The surface this nanobody covers is a largely hydrophobic patch of strands and loops, rich in leucine and phenylalanine, on a TF-B3 domain-containing protein from the orchid family. Every structure and change in binding described here is a computational prediction, unconfirmed by measurement.

Target: MAKASTKRRNRVSTFFKVMLPGFFNELALPPKFTRNLKGKAYTMATIRDPLGRIWNVEIGGRGETLYFGGEGWMNFVKSLDIGLGFFLLFIHKGKSNFHVKVFDLTACEKEYADEEWYGS

Starting nanobody: QVQLVESGGGLVQAGGSLRLSCAASGFIEHPVLEWWYRQAPGKEREWVAAIIPRLGMTWYADSVKGRFTISRDNAKNTVYLQMNSLKPEDTAVYYCNVLSRGSGGRRREYWGQGTQVTVSA

In silico complex, binder last:
């Protein structure tokens, strides 16, 4: 879509992750994305969920791998009823801010509350 | 009720190999994730390897990367765990697990009875 030679290409801004065993405690970020992020500058991220709520999660490092984690991550997973085998699509919005879409085991976006949602 | 049956466990010397198999006793609708756990006495369960059947994508715990391989035979609907370069630390009961998508998006989980793997020094 972007023209290759006359305009700078956007770097990778979107990635997906499968919720494998252990997903509740932490989620590794793809190395290709994190190289573009220069992640050593960030210790926290924001994730906007499908209801428009903002979750503050830790960004931790182990070797060259970055991951989402901490109590904020676990609360996000619990609140969105995210389960084993789900796919999450992360859309990077700049700095350490992300939007997320949640796909359940039907391979479709998971539906959340039919009424107004006020959060906890 | 459909059950998973693991086989191929046993006693093996360190450095040896084993191949575990996991077959279902009946039909499992739409398997979406298949994986192995292991549990040694007095320890918590540790996931080992996972595969997405339809995509063939695989993942491994750091403790087994490069030594273990998960695979499946679609014709036999059977999941395998090839374990090479075995260590005494790999001694555990190994459980096969399947997550399926039922009608209406309901998840169904299946477990086996486990198969013992014992690695002697």
């Amino acid at each position: 879509m972007a023209k290759a030679s006359t305009k700078r290409r956007n770097r990778v801004s979107t990635f997906f992750k499968v919720m494998l065993p252990g997903f509740f405690n932490e989620l590794a970020l793809p190395p290709k994305f994190t190289r573009n992020l220069k992640g050593k500058a960030y210790t926290m991220a924001t994730i906007r969920d499908p209801l428009g709520r903002i979750w503050n999660v830790e960004i931790g490092g182990r070797g060259e791998t970055l991951y989402f984690g901490g109590e904020g991550w676990m609360n996000f997973v619990k609140s969105l009823d995210i389960g084993l085998g789900f796919f999450l699509l992360f859309i990077h919005k700049g700095k350490s801010n992300f939007h997320v879409k949640v796909f359940d085991l039907t391979a479709c976006e998971k539906e959340y509350a039919d009424e107004e949602w006020y959060g906890s | 009720q459909v059950q998973l049956v693991e086989s191929g466990g046993g006693l093996v010397q360190a450095g040896g190999s084993l191949r575990l198999s996991c077959a279902a006793s009946g039909f499992i609708e739409h398997p979406v994730l298949e994986w192995w756990y292991r549990q040694a006495p007095g320890k918590e369960r540790e996931w080992v390897a996972a595969i997405i059947p339809r995509l063939g994508m695989t993942w491994y715990a750091d403790s087994v990367k490069g030594r273990f391989t998960i695979s499946r035979d679609n014709a036999k609907n059977t999941v395998y765990l090839q374990m090479n370069s075995l260590k005494p630390e790999d001694t555990a009961v190994y459980y096969c697990n399947v997550l399926s998508r039922g009608s209406g998006g309901r998840r169904r989980e299946y477990w086996g009875q486990g198969t013992q793997v014992t690695v002697s020094a």

Numbering runs sequentially along each chain, without an antibody numbering scheme. Every substitution is made in the binder, on the best design so far.

Problem: In CDR3, Arg101 lies against the target's Leu105 and Thr106 and hydrogen-bonds to their backbone. What does R101Y do?

Solution: The modelled interaction gets stronger, and Tyr101 is kept. It touches both target residues without those hydrogen bonds. A broad, rigid ring probably covers this loop better than a flexible, charged chain.

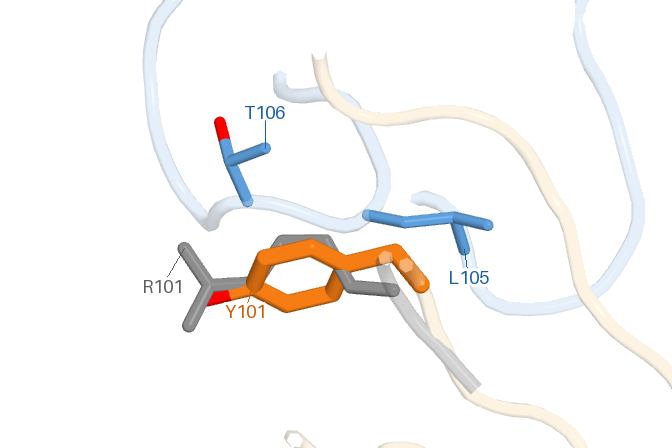
R101Y beside the target's Leu105 and Thr106, with the old side chain gray, the new one orange and target residues blue. These views use one predicted model apiece and draw its polar contacts as dashes; a bond that most other predictions lack is treated as absent in the text.

Problem: Gly105, also in CDR3, grazes the target's Thr106. How does G105P fare?

Solution: It scores below the best design so far. Proline makes no lasting contact, and its ring may restrict a backbone that needs glycine's freedom.

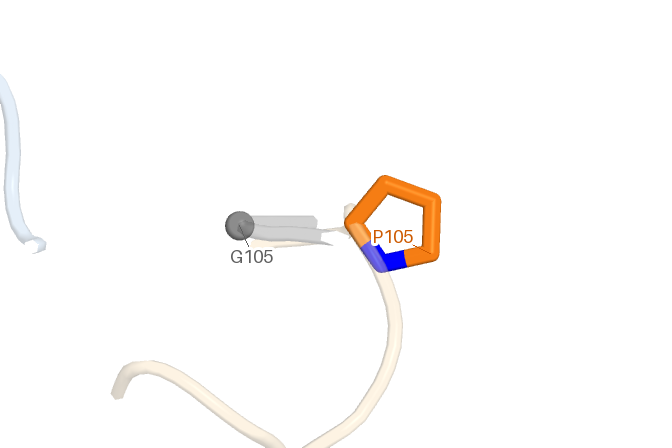
G105P, with the old binder laid onto the new pose and no target residue close enough to draw.

Problem: Ala50 in CDR2 only brushes the target's Leu20. What follows from A50L?

Solution: Predicted affinity is lower. Leu50 reaches the target's Leu84, but the binder shifts. Its Leu33 trades the target's Leu20 for Gly85, Trp35 loses Pro21, and Ile52 loses Val18. Accommodating leucine seems to cost its neighbours more than it contributes.

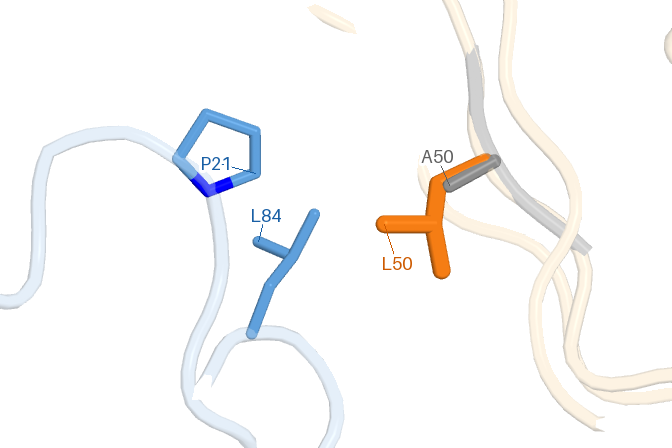
A50L near the target's Pro21 and Leu84, with the old binder laid onto the new pose.

Problem: Leu99 in CDR3 rests on the target's Leu84 and Leu105. What happens when L99Y accompanies A50T, at the alanine near the target's Leu20?

Solution: The variant is predicted to bind much more weakly, and no reliable complex emerges. Tyrosine may crowd the two target leucines, though threonine could share the blame.

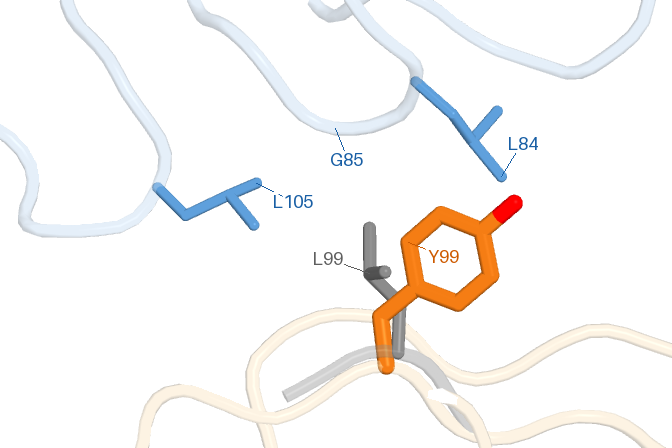
L99Y near the target's Leu84, Gly85 and Leu105, with the variant laid onto the earlier design's pose.

Problem: Ile52 in CDR2 touches the target's Val18, while Tyr101 covers its Leu105 and Thr106. What do I52T and Y101K do together?

Solution: The pair is predicted to diminish binding. Thr52 has no steady partner, Lys101 retains both contacts, and the binder's Arg107 loses the target's Leu105. Lysine may be a poor stand-in for the ring, but the two effects cannot be separated.

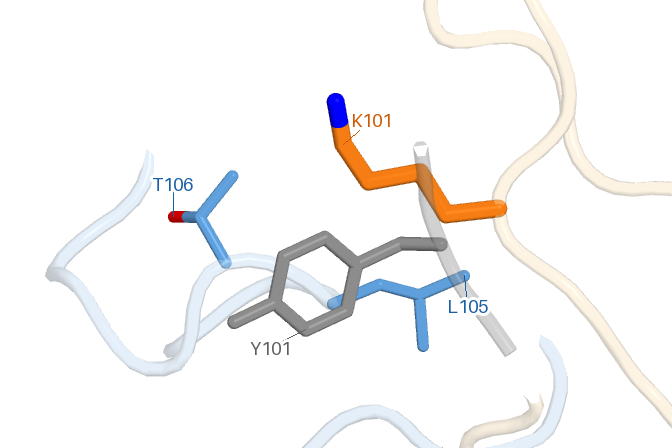
Y101K beside the target's Leu105 and Thr106.

Problem: The CDR3 residues Leu99 and Arg107 both meet the target's Leu105, and Leu99 also meets its Leu84. How do L99I and R107H compare?

Solution: They score far below the best design so far, with the binder's placement left uncertain. Isoleucine branches closer to the backbone than leucine and histidine is shorter than arginine, so either might spoil the fit.

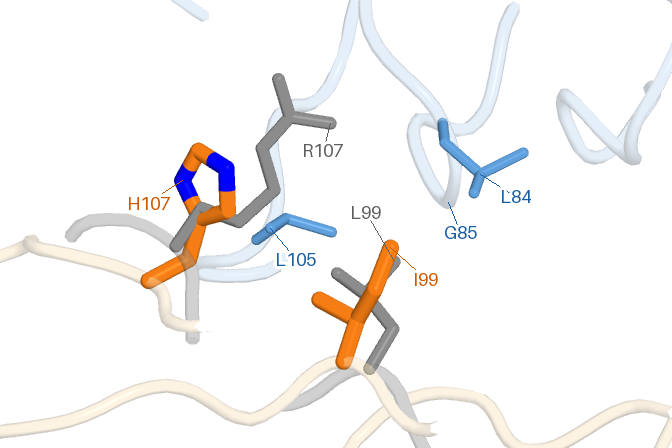
L99I and R107H with the target's Leu84, Gly85 and Leu105.

Problem: Suppose L99I, against the target's Leu84 and Leu105, comes with Y101D, against its Leu105 and Thr106. What then?

Solution: The modelled interaction gets much weaker, again without a trustworthy pose. Isoleucine is common to both rounds and thus suspect, but a short, charged aspartate is also an unlikely partner for leucine.

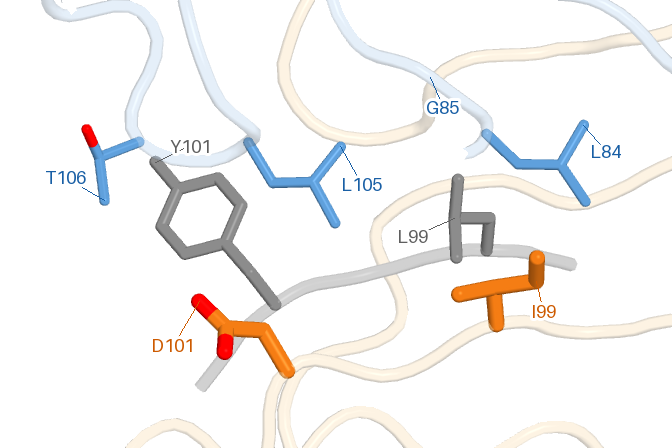
L99I and Y101D with the target's Leu84, Gly85, Leu105 and Thr106.

Problem: L99R replaces the residue on the target's Leu84 and Leu105, and G105E the glycine skimming its Thr106. What is the effect of these charges?

Solution: Predicted affinity is far lower, and the complex cannot be modelled with confidence. Burying arginine between leucines is plausibly costly, and glutamate may also disturb the binder's loop.

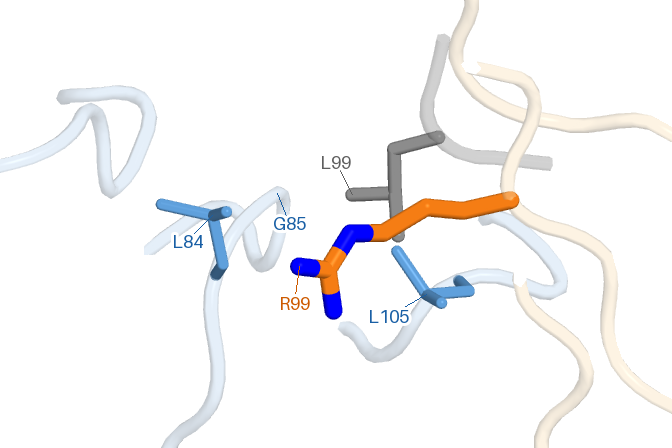
L99R near the target's Leu84, Gly85 and Leu105.

Problem: Tyr101 and Arg107 share the target's Leu105, with Tyr101 extending to Thr106. Where do Y101E and R107P leave the design?

Solution: It is predicted to bind more weakly. Both new residues keep the same partners, so the contacts alone do not explain the drop.

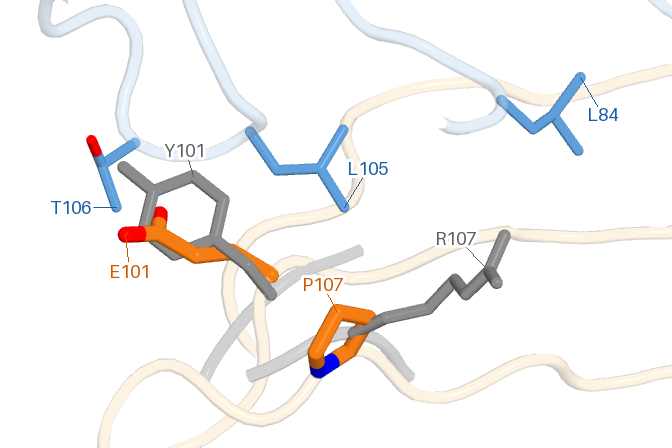
Y101E and R107P with the target's Leu84, Leu105 and Thr106.

Problem: In CDR1, Val32 touches the target's Leu105, and Leu33 its Leu20 and Leu84. What comes of V32A with L33M?

Solution: Together they are predicted to boost binding, and both are carried forward. Ala32 still reaches the target's Leu105, while Met33 only grazes Val18 and Gly85. The binder's Trp35 gains the target's Leu20, and Ile52 loses Val18. A smaller residue beside a more flexible one may let the tryptophan settle in, though neither earns the credit alone.

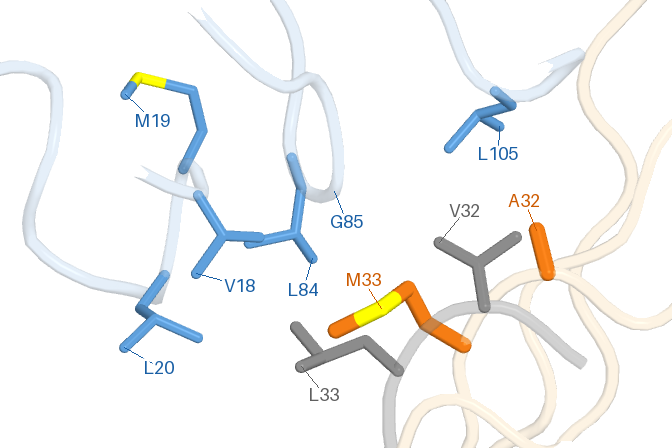
V32A and L33M among the target's Val18, Met19, Leu20, Leu84, Gly85 and Leu105.

Problem: Tyr101 sits on the target's Leu105 and Thr106, and the binder's Gly105 just reaches that threonine. What about Y101N with G105N?

Solution: The modelled interaction weakens sharply. Asn101 holds only the target's Leu105, and Asn105 finds no stable contact. Reduced coverage of the target loop is a likely contributor.

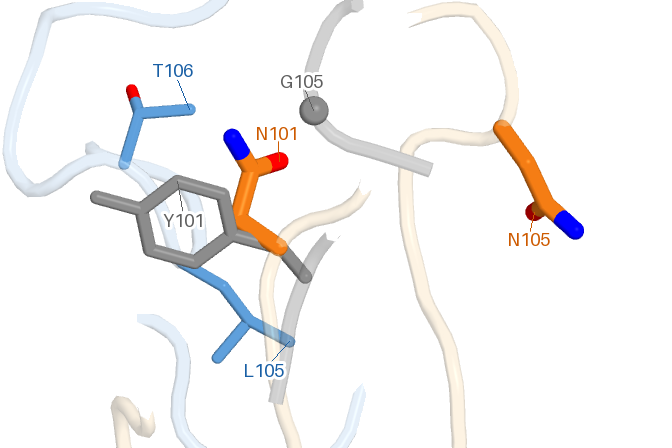
Y101N and G105N near the target's Leu105 and Thr106.

Problem: Arg54 in CDR2 lightly touches the target's Leu105. How does R54V fare alongside Y101L, at the ring covering Leu105 and Thr106?

Solution: This combination scores well below the best design so far. Val54 lacks a steady contact, Leu101 keeps both partners, and the binder's Met33 sits more closely on the target's Gly85. These small changes hardly explain so large a drop, but hydrophobicity alone may not be enough at binder position 101.

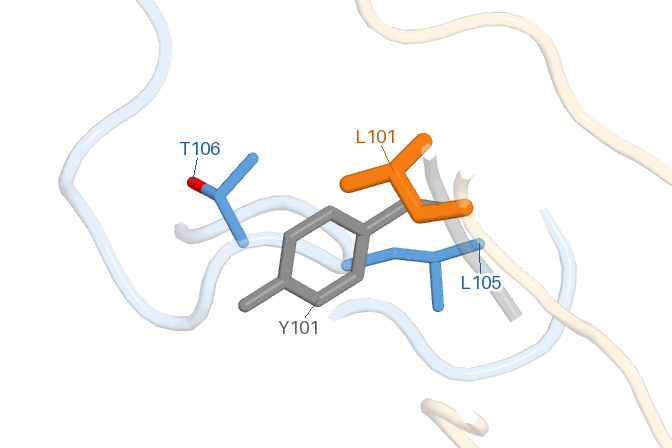
Y101L beside the target's Leu105 and Thr106.

Problem: Ala32 and Arg107 each contact the target's Leu105. What do A32W and R107I bring?

Solution: Predicted affinity falls a long way, and no dependable pose is found. Tryptophan may be too large for a site that accepts alanine and valine, although isoleucine's part is unknown.

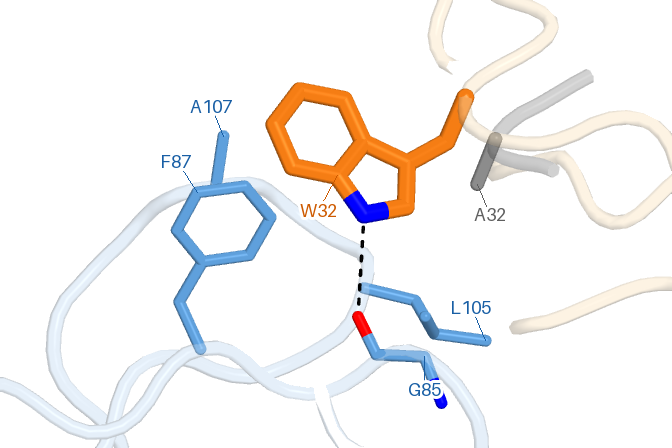
A32W near the target's Gly85, Phe87, Leu105 and Ala107.

Problem: Ile52 now rests on the target's Phe87, and Arg54 brushes its Leu105. What is the result of I52S with R54V?

Solution: The design is predicted to bind more tightly, and both substitutions stay. Ser52 is only lightly in contact with the target's Phe87, as is Val54 with Ala107. The binder's Leu55 gains Phe87, while Leu99 loses the target's Leu105. Smaller neighbours may give Leu55 room to reach the aromatic ring. Since R54V is tolerated here, Y101L looks the likelier cause of the earlier drop.

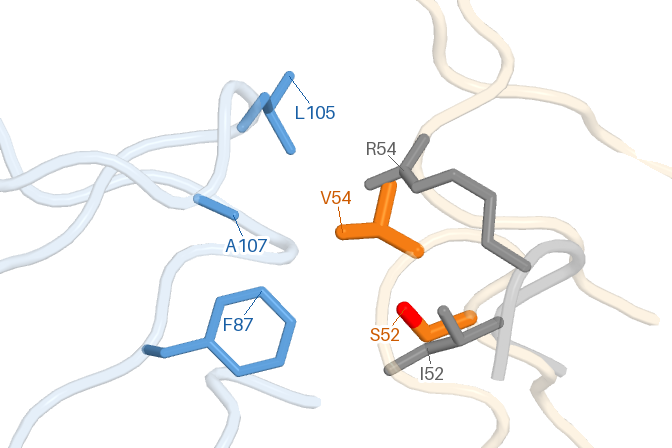
I52S and R54V with the target's Phe87, Leu105 and Ala107.

Problem: Trp35 in CDR1 spans the target's Leu20, Pro21 and Leu84, and Ala50 skims Leu20. What changes with W35M and A50I?

Solution: Predicted affinity is about the same, and the pair is not adopted. Met35 keeps only the target's Leu84, Ile50 picks up Pro21, and the framework's Trp47 loses Leu20. Added bulk at one position may compensate for its removal at the other.

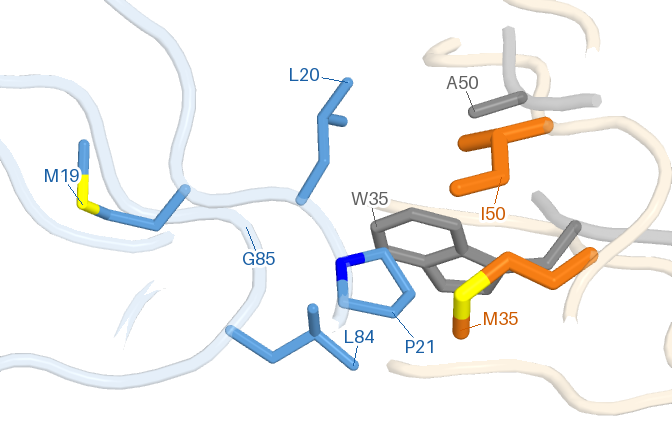
W35M and A50I among the target's Met19, Leu20, Pro21, Leu84 and Gly85.

The best design overall carries V32A, L33M, I52S, R54V and R101Y. It scores far above the starting nanobody, and its interface is predicted with confidence.

Final nanobody: QVQLVESGGGLVQAGGSLRLSCAASGFIEHPAMEWWYRQAPGKEREWVAAISPVLGMTWYADSVKGRFTISRDNAKNTVYLQMNSLKPEDTAVYYCNVLSYGSGGRRREYWGQGTQVTVSA

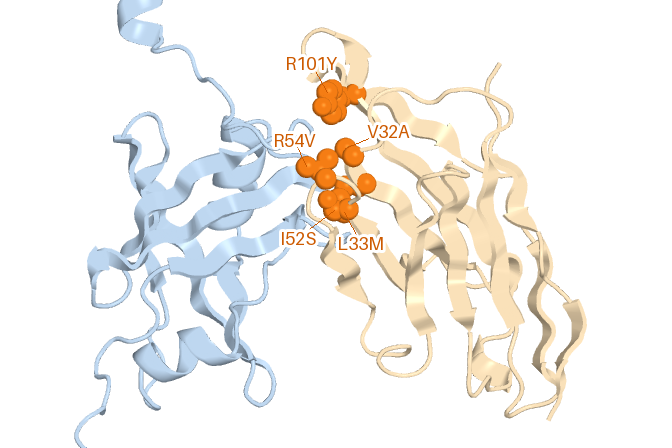
The whole final complex, with the target pale blue, the binder pale orange and side chains that differ from the start as orange spheres.

The predictions favor broad hydrophobic coverage of this target. Aromatic side chains at binder positions 35, 37, 47 and 59 together cover the target's Val18, Leu20, Pro21 and Leu84. The binder's Leu55 and Met57 meet the target's Phe16, with Leu55 also on Phe87. In CDR3, the models prefer leucine at 99 against the target's Leu84 and tyrosine at 101 against its Leu105 and Thr106. That same leucine, the target's Leu105, also contacts the binder's Ala32 and Arg107.

Around these anchors, the predictions favor modest side chains at binder positions 32, 52 and 54, methionine at 33 and glycine at 105. They argue against proline at 105, and against leucine at 50 while Trp35 is present. Replacing Leu99, Tyr101 or Arg107, or putting tryptophan at 32, also looks best avoided, though that evidence comes from paired substitutions.